# Side-chain replacements in a minibinder against phosphoribosyl-ATP pyrophosphatase

The target was phosphoribosyl-ATP pyrophosphatase from Betaproteobacteria, an enzyme of histidine biosynthesis. Its site was a largely helical surface where acidic and basic side chains bordered a nonpolar patch.

Target sequence: MVSADILERLSATLASRRGSDPATSYVAKLFHKGTDEILKKVGEEAVETIMAAKDGDKLHIVREVADLWFHTLVLLEHIGLSHEDVLAELARREGISGIDEKNARKEL

Starting minibinder, 83 residues: MRPGETEEEYRRRRRRERYKRNPERYKRFARILLRYLDAAEADGGDLDDAEGSAIRILKAVAENMLARAEAVENDEDFDEFFQ

Predicted starting complex, target first:
Amino acid sequence: MVSADILERLSATLASRRGSDPATSYVAKLFHKGTDEILKKVGEEAVETIMAAKDGDKLHIVREVADLWFHTLVLLEHIGLSHEDVLAELARREGISGIDEKNARKEL
Amino acid sequence: MRPGETEEEYRRRRRRERYKRNPERYKRFARILLRYLDAAEADGGDLDDAEGSAIRILKAVAENMLARAEAVENDEDFDEFFQ
């Protein structure tokens, strides 16, 4: 079963690439160039996602969305956050029901 | 994905192939984006630094799309390192 484990492993990999020699990997180069270059990549992948969705090519959509997520993870690591901060926020948005779900026990 | 090809190389080759199939589509879209972003700069004389930076970044994205489309039309080895 695919789970959030991949996000955790990716974030650990990205964190390990901060401060690495920019000649050694794409991610190290992004961290070296800084925030505006990372933001440019996020914007590019968002546009590519829109284009892929308009094409209706499901595999292409998955690939572009994965690229978008990847670069958002790079952004988060660059500013001292991680996928966990985003997941906590999403859980907070569900969170009115979090206590209720535990109390209900049967809620699927 | 070809033997010995890295993930980055594979993604660049796939993107180049997409642009090559219909470069005019990408050029048209990039020009539309640039027109709207130029208009936003002109009308937004009171934009703060963050708003101005966001517009400049989005313009750079559209300009890169246009450059890629032109490169494939001219059969150029445009290197898009650090996309």
């Amino acid at each position: 079963m695919v789970s959030a484990d991949i996000l955790e492993r990716l974030s650990a990999t990205l964190a390990s690439r901060r401060g690495s020699d920019p000649a050694t990997s794409y991610v190290a180069k992004l961290f070296h160039k800084g925030t505006d270059e990372i933001l440019k990549k996020v914007g590019e992948e968002a546009v590519e996602t829109i284009m892929a969705a308009k094409d209706g090519d499901k595999l292409h959509i998955v690939r572009e969305v994965a690229d978008l997520w990847f670069h958002t993870l790079v952004l988060l690591e660059h500013i001292g956050l991680s996928h966990e901060d985003v997941l906590a926020e999403l859980a907070r948005r569900e969170g009115i029901s979090g206590i209720d779900e535990k109390n209900a026990r049967k809620e699927l | 994905m070809r033997p010995g090809e890295t993930e980055e190389e594979y993604r660049r080759r796939r993107r180049r192939e997409r642009y090559k199939r219909n470069p005019e589509r990408y050029k048209r879209f990039a020009r539309i984006l640039l027109r709207y972003l130029d208009a936003a700069e002109a009308d937004g004389g009171d934009l703060d630094d963050a708003e101005g930076s966001a517009i400049r970044i989005l313009k750079a994205v559209a300009e890169n799309m246009l450059a890629r489309a032109e490169a494939v039309e001219n059969d150029e080895d445009f290197d898009e390192f650090f996309q």

Nothing was measured at the bench: the structures and all effects on binding were a model's predictions. Each round modified the best design so far, called the reference, and was compared with it. Replaced residues always belong to the binder.

## Round 1: Arg15→Lys

Lysine replaced Arg15 in helix 1, which formed a salt bridge with target Glu45 and lay near the similarly charged target Lys41. Computed binding hardly moved, and the reference was retained. The variant could not be placed reliably, so its contacts offered no explanation.

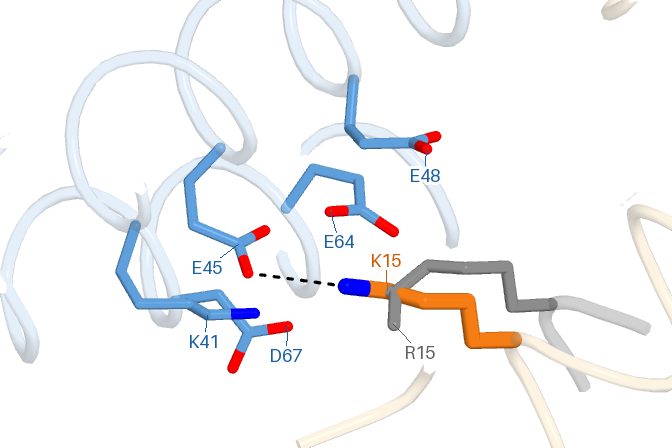
Arg15→Lys, with the old side chain gray, the new one orange, and target Lys41, Glu45, Glu48, Glu64 and Asp67 blue. The close-ups each come from a single predicted structure, whose polar contacts are dashed; the discussion ignores those that don't recur across predictions.

## Round 2: Arg11→Lys and Arg14→Val

In helix 1, Arg11, paired with target Asp67, became lysine, and Arg14, near target Arg63, became valine. The variant ranked about level and was not kept. Lys11 preserved the salt bridge, binder Arg15 also reached Asp67, and Val14 made no lasting contact. Any relief of charge repulsion apparently counted for little.

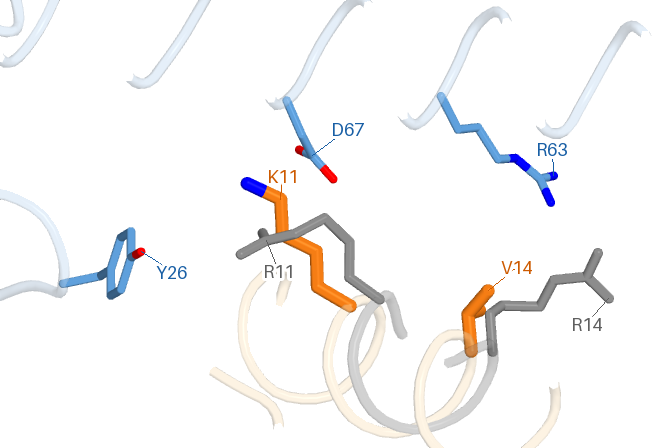
Arg11→Lys and Arg14→Val with target Tyr26, Arg63 and Asp67.

## Round 3: Arg14→Asn

Arg14 alone was changed to asparagine, removing its positive charge from beside target Arg63. This was predicted to be harmless but no improvement, and the reference stood. Asn14 only grazed Arg63, while binder Arg15 gained target Glu48 and Asp67. Again, the neighbouring charges seemed a minor burden.

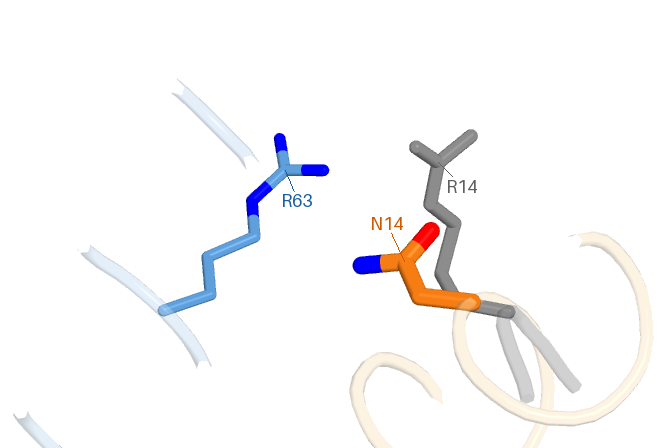
Arg14→Asn beside target Arg63.

## Round 4: Met65→Phe

Met65 in helix 3, which rested against target Val47, became phenylalanine. The variant ranked higher and became the reference. Phe65 lay across target Glu44, Val47 and Glu48, suggesting that a broad, rigid ring covered the valine and the glutamates' carbon stems better. Binder Arg15 and Arg56 gained salt bridges to target Asp67 and Asp36, respectively, while binder Arg18 lost its bridge to Glu48.

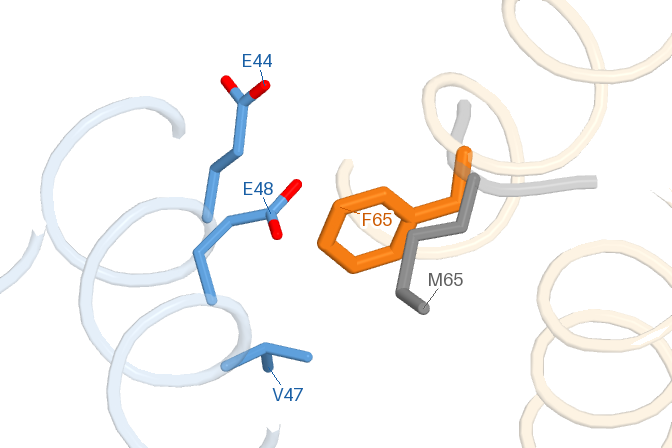
Met65→Phe with target Glu44, Val47 and Glu48.

## Round 5: Arg11→Tyr

Tyrosine took the place of Arg11, the helix 1 partner of target Asp67. Computed binding went down, and the replacement was dropped. No dependable pose emerged, so it could only be inferred that losing the salt bridge was costly in this background.

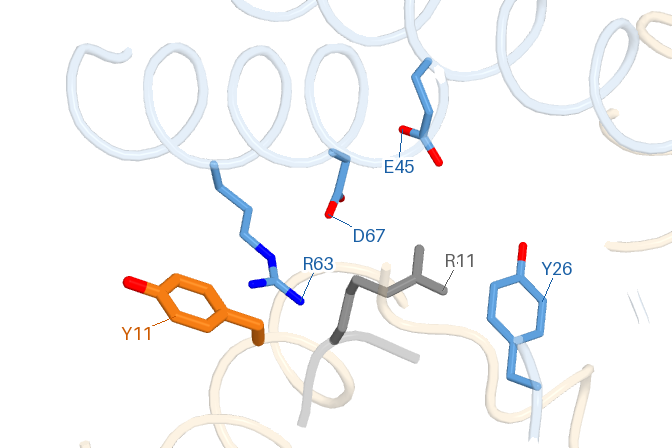
Arg11→Tyr with target Tyr26, Glu45, Arg63 and Asp67.

## Round 6: Ile57→Met and Phe65→Tyr

In helix 3, methionine replaced Ile57, which touched target Leu39 and Lys40, and tyrosine replaced Phe65, which covered target Glu44, Val47 and Glu48. The pair came out far behind in the prediction and was discarded. Its placement was uncertain. Burying a hydroxyl or exchanging a branched side chain for a flexible one might each have spoiled the fit.

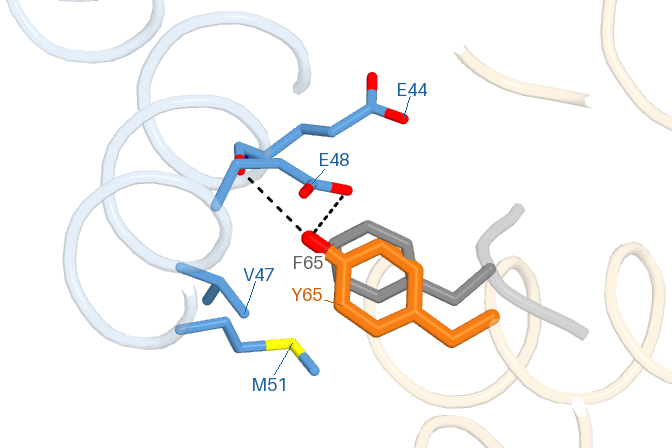
Phe65→Tyr with target Glu44, Val47, Glu48 and Met51.

## Round 7: Tyr19→Phe

Tyr19 in helix 1 was hydrogen-bonded to target Glu48, and phenylalanine removed its hydroxyl. The replacement was predicted to strengthen binding and was carried forward. Phe19 scarcely reached Glu48, but binder Arg18 regained its salt bridge to that residue and binder Tyr26 hydrogen-bonded to it. Freeing the carboxylate for other partners may have outweighed losses elsewhere, including binder Arg15's bridges to target Glu64 and Asp67.

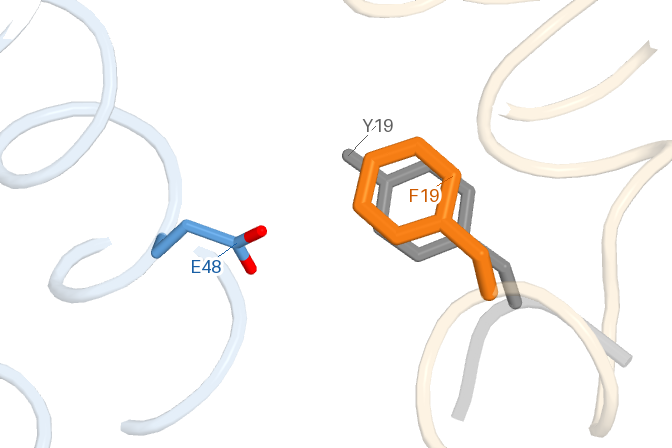
Tyr19→Phe beside target Glu48.

## Round 8: Arg18→Gln and Val61→Arg

Glutamine replaced Arg18 in helix 1, which bridged target Glu48 and Glu64 and leaned on target His60. Arginine replaced Val61 in helix 3, which sat against target Lys40, Gly43 and Glu44. The variant ranked far lower and was set aside. The model found no convincing arrangement. Arginine may have been too bulky for the surface over Gly43, although the two replacements were not separated.

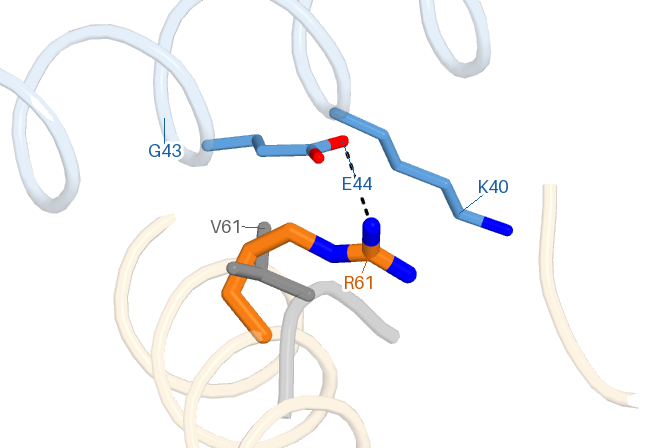
Val61→Arg with target Lys40, Gly43 and Glu44.

## Round 9: Arg15→Lys

Lysine was tried again at position 15, where arginine now paired with target Glu45 and Glu48. Predicted binding was essentially unchanged, so arginine stayed. Lys15 held Glu45 but not Glu48 and remained near target Lys41. A restored hydrogen bond from binder Arg18 to target His60 may have helped offset the loss.

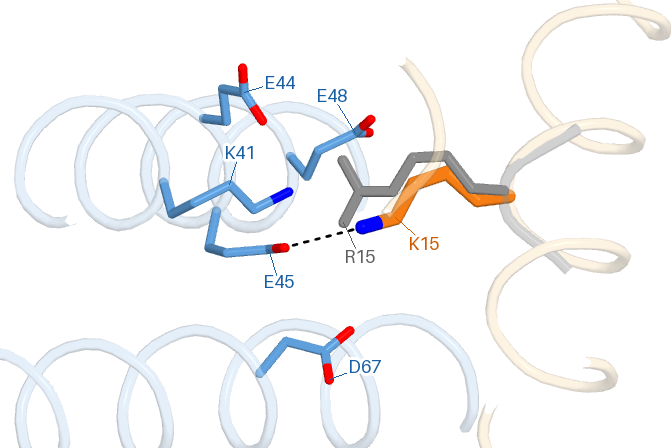
Arg15→Lys with target Lys41, Glu44, Glu45, Glu48 and Asp67.

## Round 10: Glu8→Gln and Phe65→Leu

Glu8 in helix 1, lying against target Tyr26, became glutamine, while Phe65, over target Glu44 and Val47, became leucine. Together they were predicted to be harmful and were not adopted. Gln8 kept its contact, but Leu65 touched only Val47, and binder Tyr26 lost target Glu48. Reduced coverage at position 65 was a plausible cause, though Gln8 could have contributed.

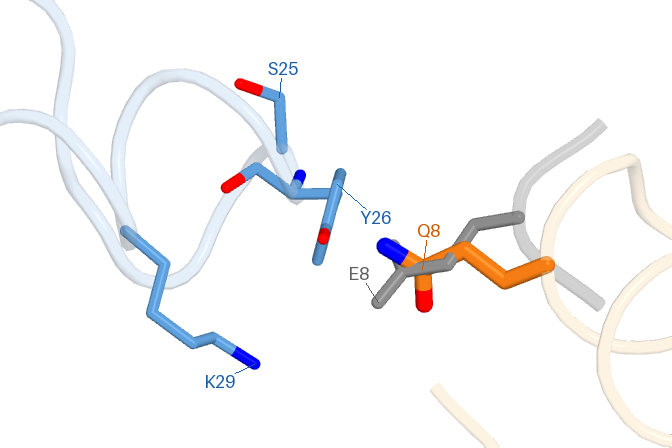
Glu8→Gln with target Ser25, Tyr26 and Lys29.

## Round 11: Arg18→Asn

Arg18, salt-bridged to target Glu48 and Glu64 and resting on target His60, was shortened to asparagine. This design came out ahead in the prediction and became the reference. Asn18 hydrogen-bonded to His60 and Glu64, while binder Arg15 recovered bridges to target Glu64 and Asp67. A compact amide probably left the neighbouring cation more room among the acids.

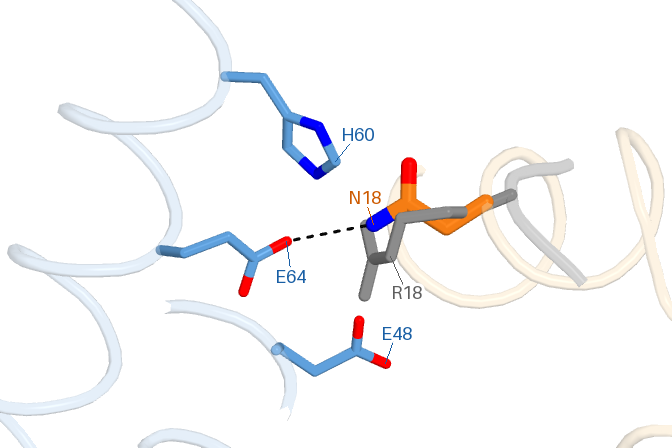
Arg18→Asn with target Glu48, His60 and Glu64.

## Round 12: Arg11→Tyr and Arg15→Lys

Tyrosine replaced Arg11, which by now only lay against target Tyr26, and lysine replaced Arg15, which bridged target Glu45, Glu48, Glu64 and Asp67. Computed binding went up, and both were kept. Tyr11 nestled against target Tyr26, Asp67 and His71 and hydrogen-bonded to target Lys41 and Glu45. Lys15 retained the bridges, and binder Asn18 added a hydrogen bond to Glu48.

Neither replacement had helped alone in earlier references, so the gain may have depended on their pairing or on intervening changes. Unlike in round 5, Arg11 had no salt bridge to surrender.

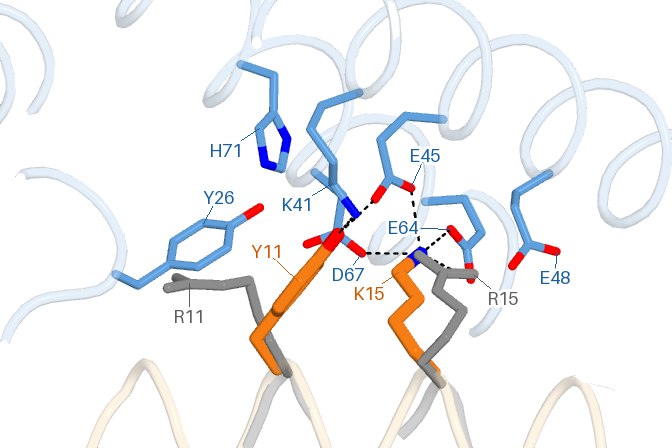
Arg11→Tyr and Arg15→Lys with target Tyr26, Lys41, Glu45, Glu48, Glu64, Asp67 and His71.

## Round 13: Arg68→Lys

Arg68 in helix 3, close to the positive charge of target Lys41, became lysine. The ranking was much the same, leaving the reference in place. Lys68 gained a salt bridge to target Glu44 but stayed near Lys41, which lost its bridge to binder Glu80. These shifts may have cancelled out.

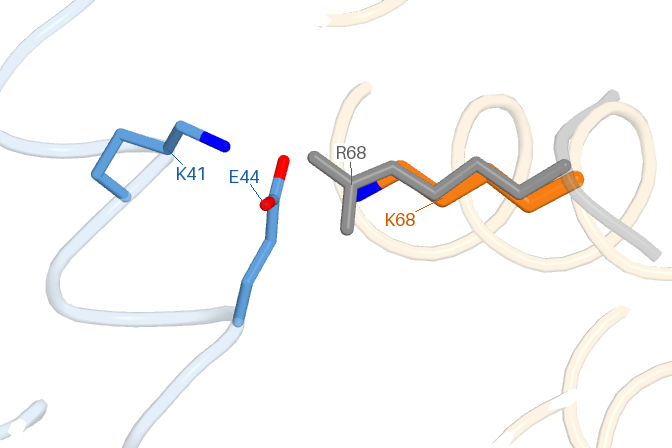
Arg68→Lys with target Lys41 and Glu44.

## Round 14: Arg25→Val and Phe81→Gln

Valine replaced Arg25 in helix 2, which touched target Met51 and paired with target Asp55. Glutamine replaced Phe81 in helix 4, which lay against target Tyr26, Lys29, Leu30 and Lys33. The combination was predicted to weaken binding greatly and was rejected. Val25 kept only Met51, and Gln81 merely brushed target Glu37. Losing the salt bridge, the aromatic packing or both could explain the decline.

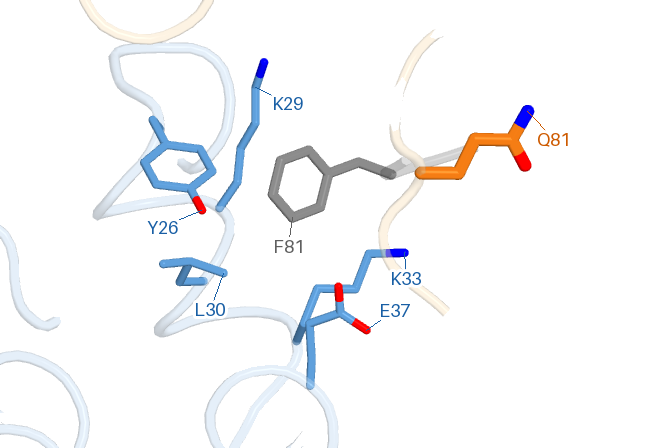
Phe81→Gln with target Tyr26, Lys29, Leu30, Lys33 and Glu37.

## Round 15: Arg12→Ile and Asn64→Ser

Arg12 in helix 1, which had no persistent target partner, became isoleucine, and Asn64 in helix 3, resting on target Glu44, became serine. The pair ranked higher and entered the reference. Ser64 hydrogen-bonded to Glu44, while Ile12 likewise lacked a partner. The new bond may have helped, but an indirect effect of Ile12 could not be excluded. Contacts also shifted near the binder's end, where Gln83 gained a backbone hydrogen bond with target Lys33.

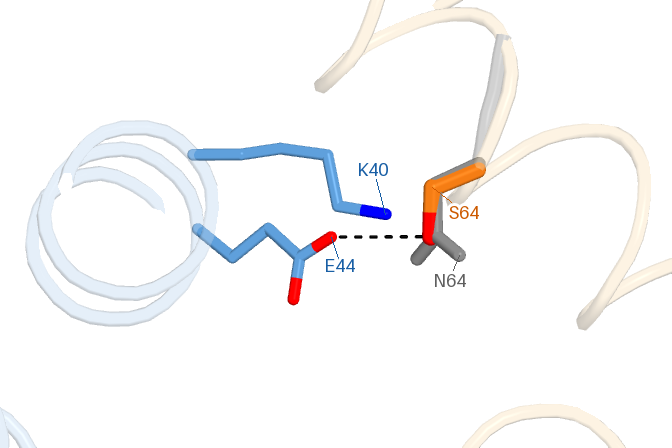
Asn64→Ser with target Lys40 and Glu44.

## Round 16: Phe65→Met

Phe65, covering target Glu44 and Val47, reverted to methionine. The reversal came out behind in the prediction, so phenylalanine remained. Met65 touched the same residues, leaving the difference unexplained by contacts alone. As in round 4, the rigid ring presumably fitted better.

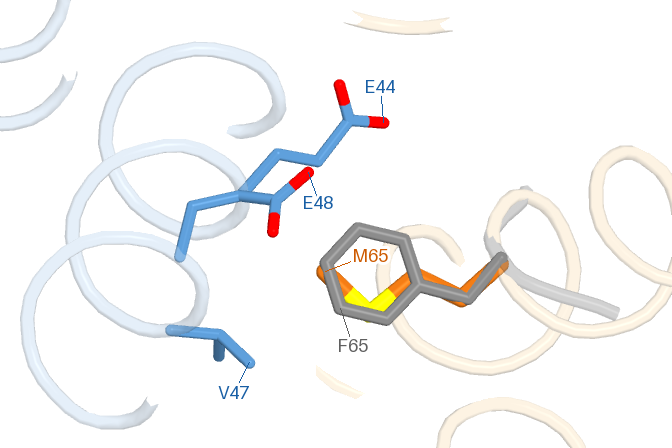
Phe65→Met with target Glu44, Val47 and Glu48.

## Round 17: Tyr26→Thr and Gln83→Leu

The binder's Tyr26 in helix 2, which hydrogen-bonded to target Glu48 and lay against it and target Met51, became threonine. Terminal Gln83, linked to target Lys33 by a backbone hydrogen bond, became leucine. Computed binding fell sharply, and neither was retained. Neither new residue held a stable contact. Threonine was probably too short to fill the tyrosine's role, although its share of the loss was not isolated.

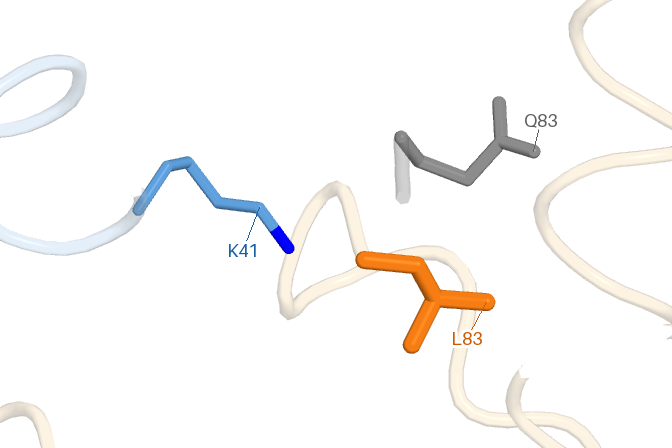
Gln83→Leu with target Lys41, the old binder superimposed on the new pose.

## Round 18: Lys15→Arg and Val61→Ala

Lys15, bridging target Glu45, Glu48, Glu64 and Asp67, returned to arginine, while Val61, seated on target Lys40, Gly43 and Glu44, became alanine. The variant ranked far lower, and the reference stood. Arg15 made the same bridges, but Ala61 lost Gly43 and only skimmed Lys40 and Glu44. Because arginine and lysine had ranked alike in earlier backgrounds, lost packing at position 61 seemed the likelier cause.

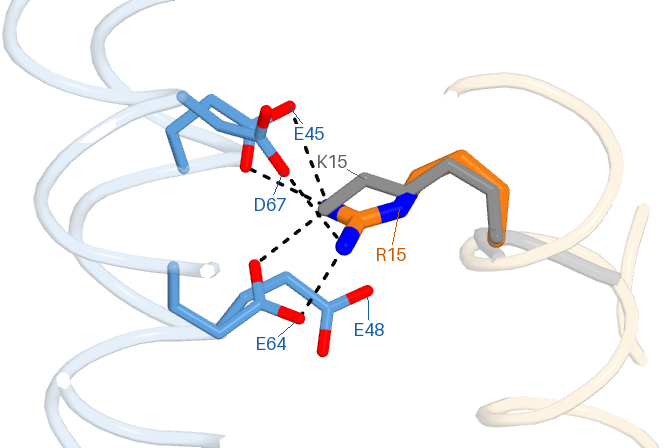
Lys15→Arg with target Glu45, Glu48, Glu64 and Asp67.

## The final design

The best design, from round 15, ranked far higher than the start and had a confidently predicted interface. It carried Arg11→Tyr, Arg12→Ile, Arg15→Lys, Arg18→Asn, Tyr19→Phe, Asn64→Ser and Met65→Phe.

Final sequence: MRPGETEEEYYIRRKRENFKRNPERYKRFARILLRYLDAAEADGGDLDDAEGSAIRILKAVAESFLARAEAVENDEDFDEFFQ

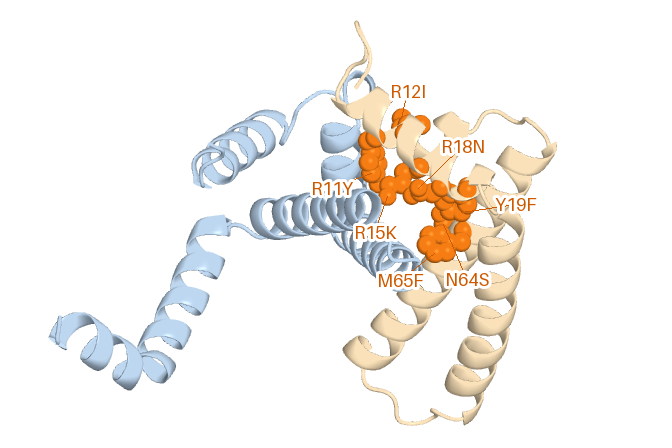
The final complex, with the target pale blue, the binder pale orange, and side chains differing from the start as orange spheres.

## What the target wanted from a binder

On helix 1, the predictions favored a cation at position 15 facing target Glu45, Glu48, Glu64 and Asp67, surrounded by neutral residues: asparagine at 18, phenylalanine at 19 and tyrosine at 11. That tyrosine ranked well only in the later background, alongside Lys15. Removing the charge at binder position 14, or exchanging arginine for lysine at 68, made little difference.

On helix 3, they favored close nonpolar packing, with binder Ile57 against target Leu39, Val61 over target Gly43 and Phe65 across target Glu44 and Val47. Phenylalanine had the firmest support, having outranked methionine in both directions. Binder Ser64 supplied a short hydrogen-bonding side chain beside this patch. On helix 2, binder Arg25 and Tyr26 combined packing against target Met51 with polar bonds to target Asp55 and Glu48, respectively.

The predictions argued against giving up phenylalanine at binder position 65. With less certainty, because the replacements came in pairs, they also disfavored methionine at 57, a very small or a long charged residue at 61, short side chains at 25 and 26, and loss of the aromatic ring at 81.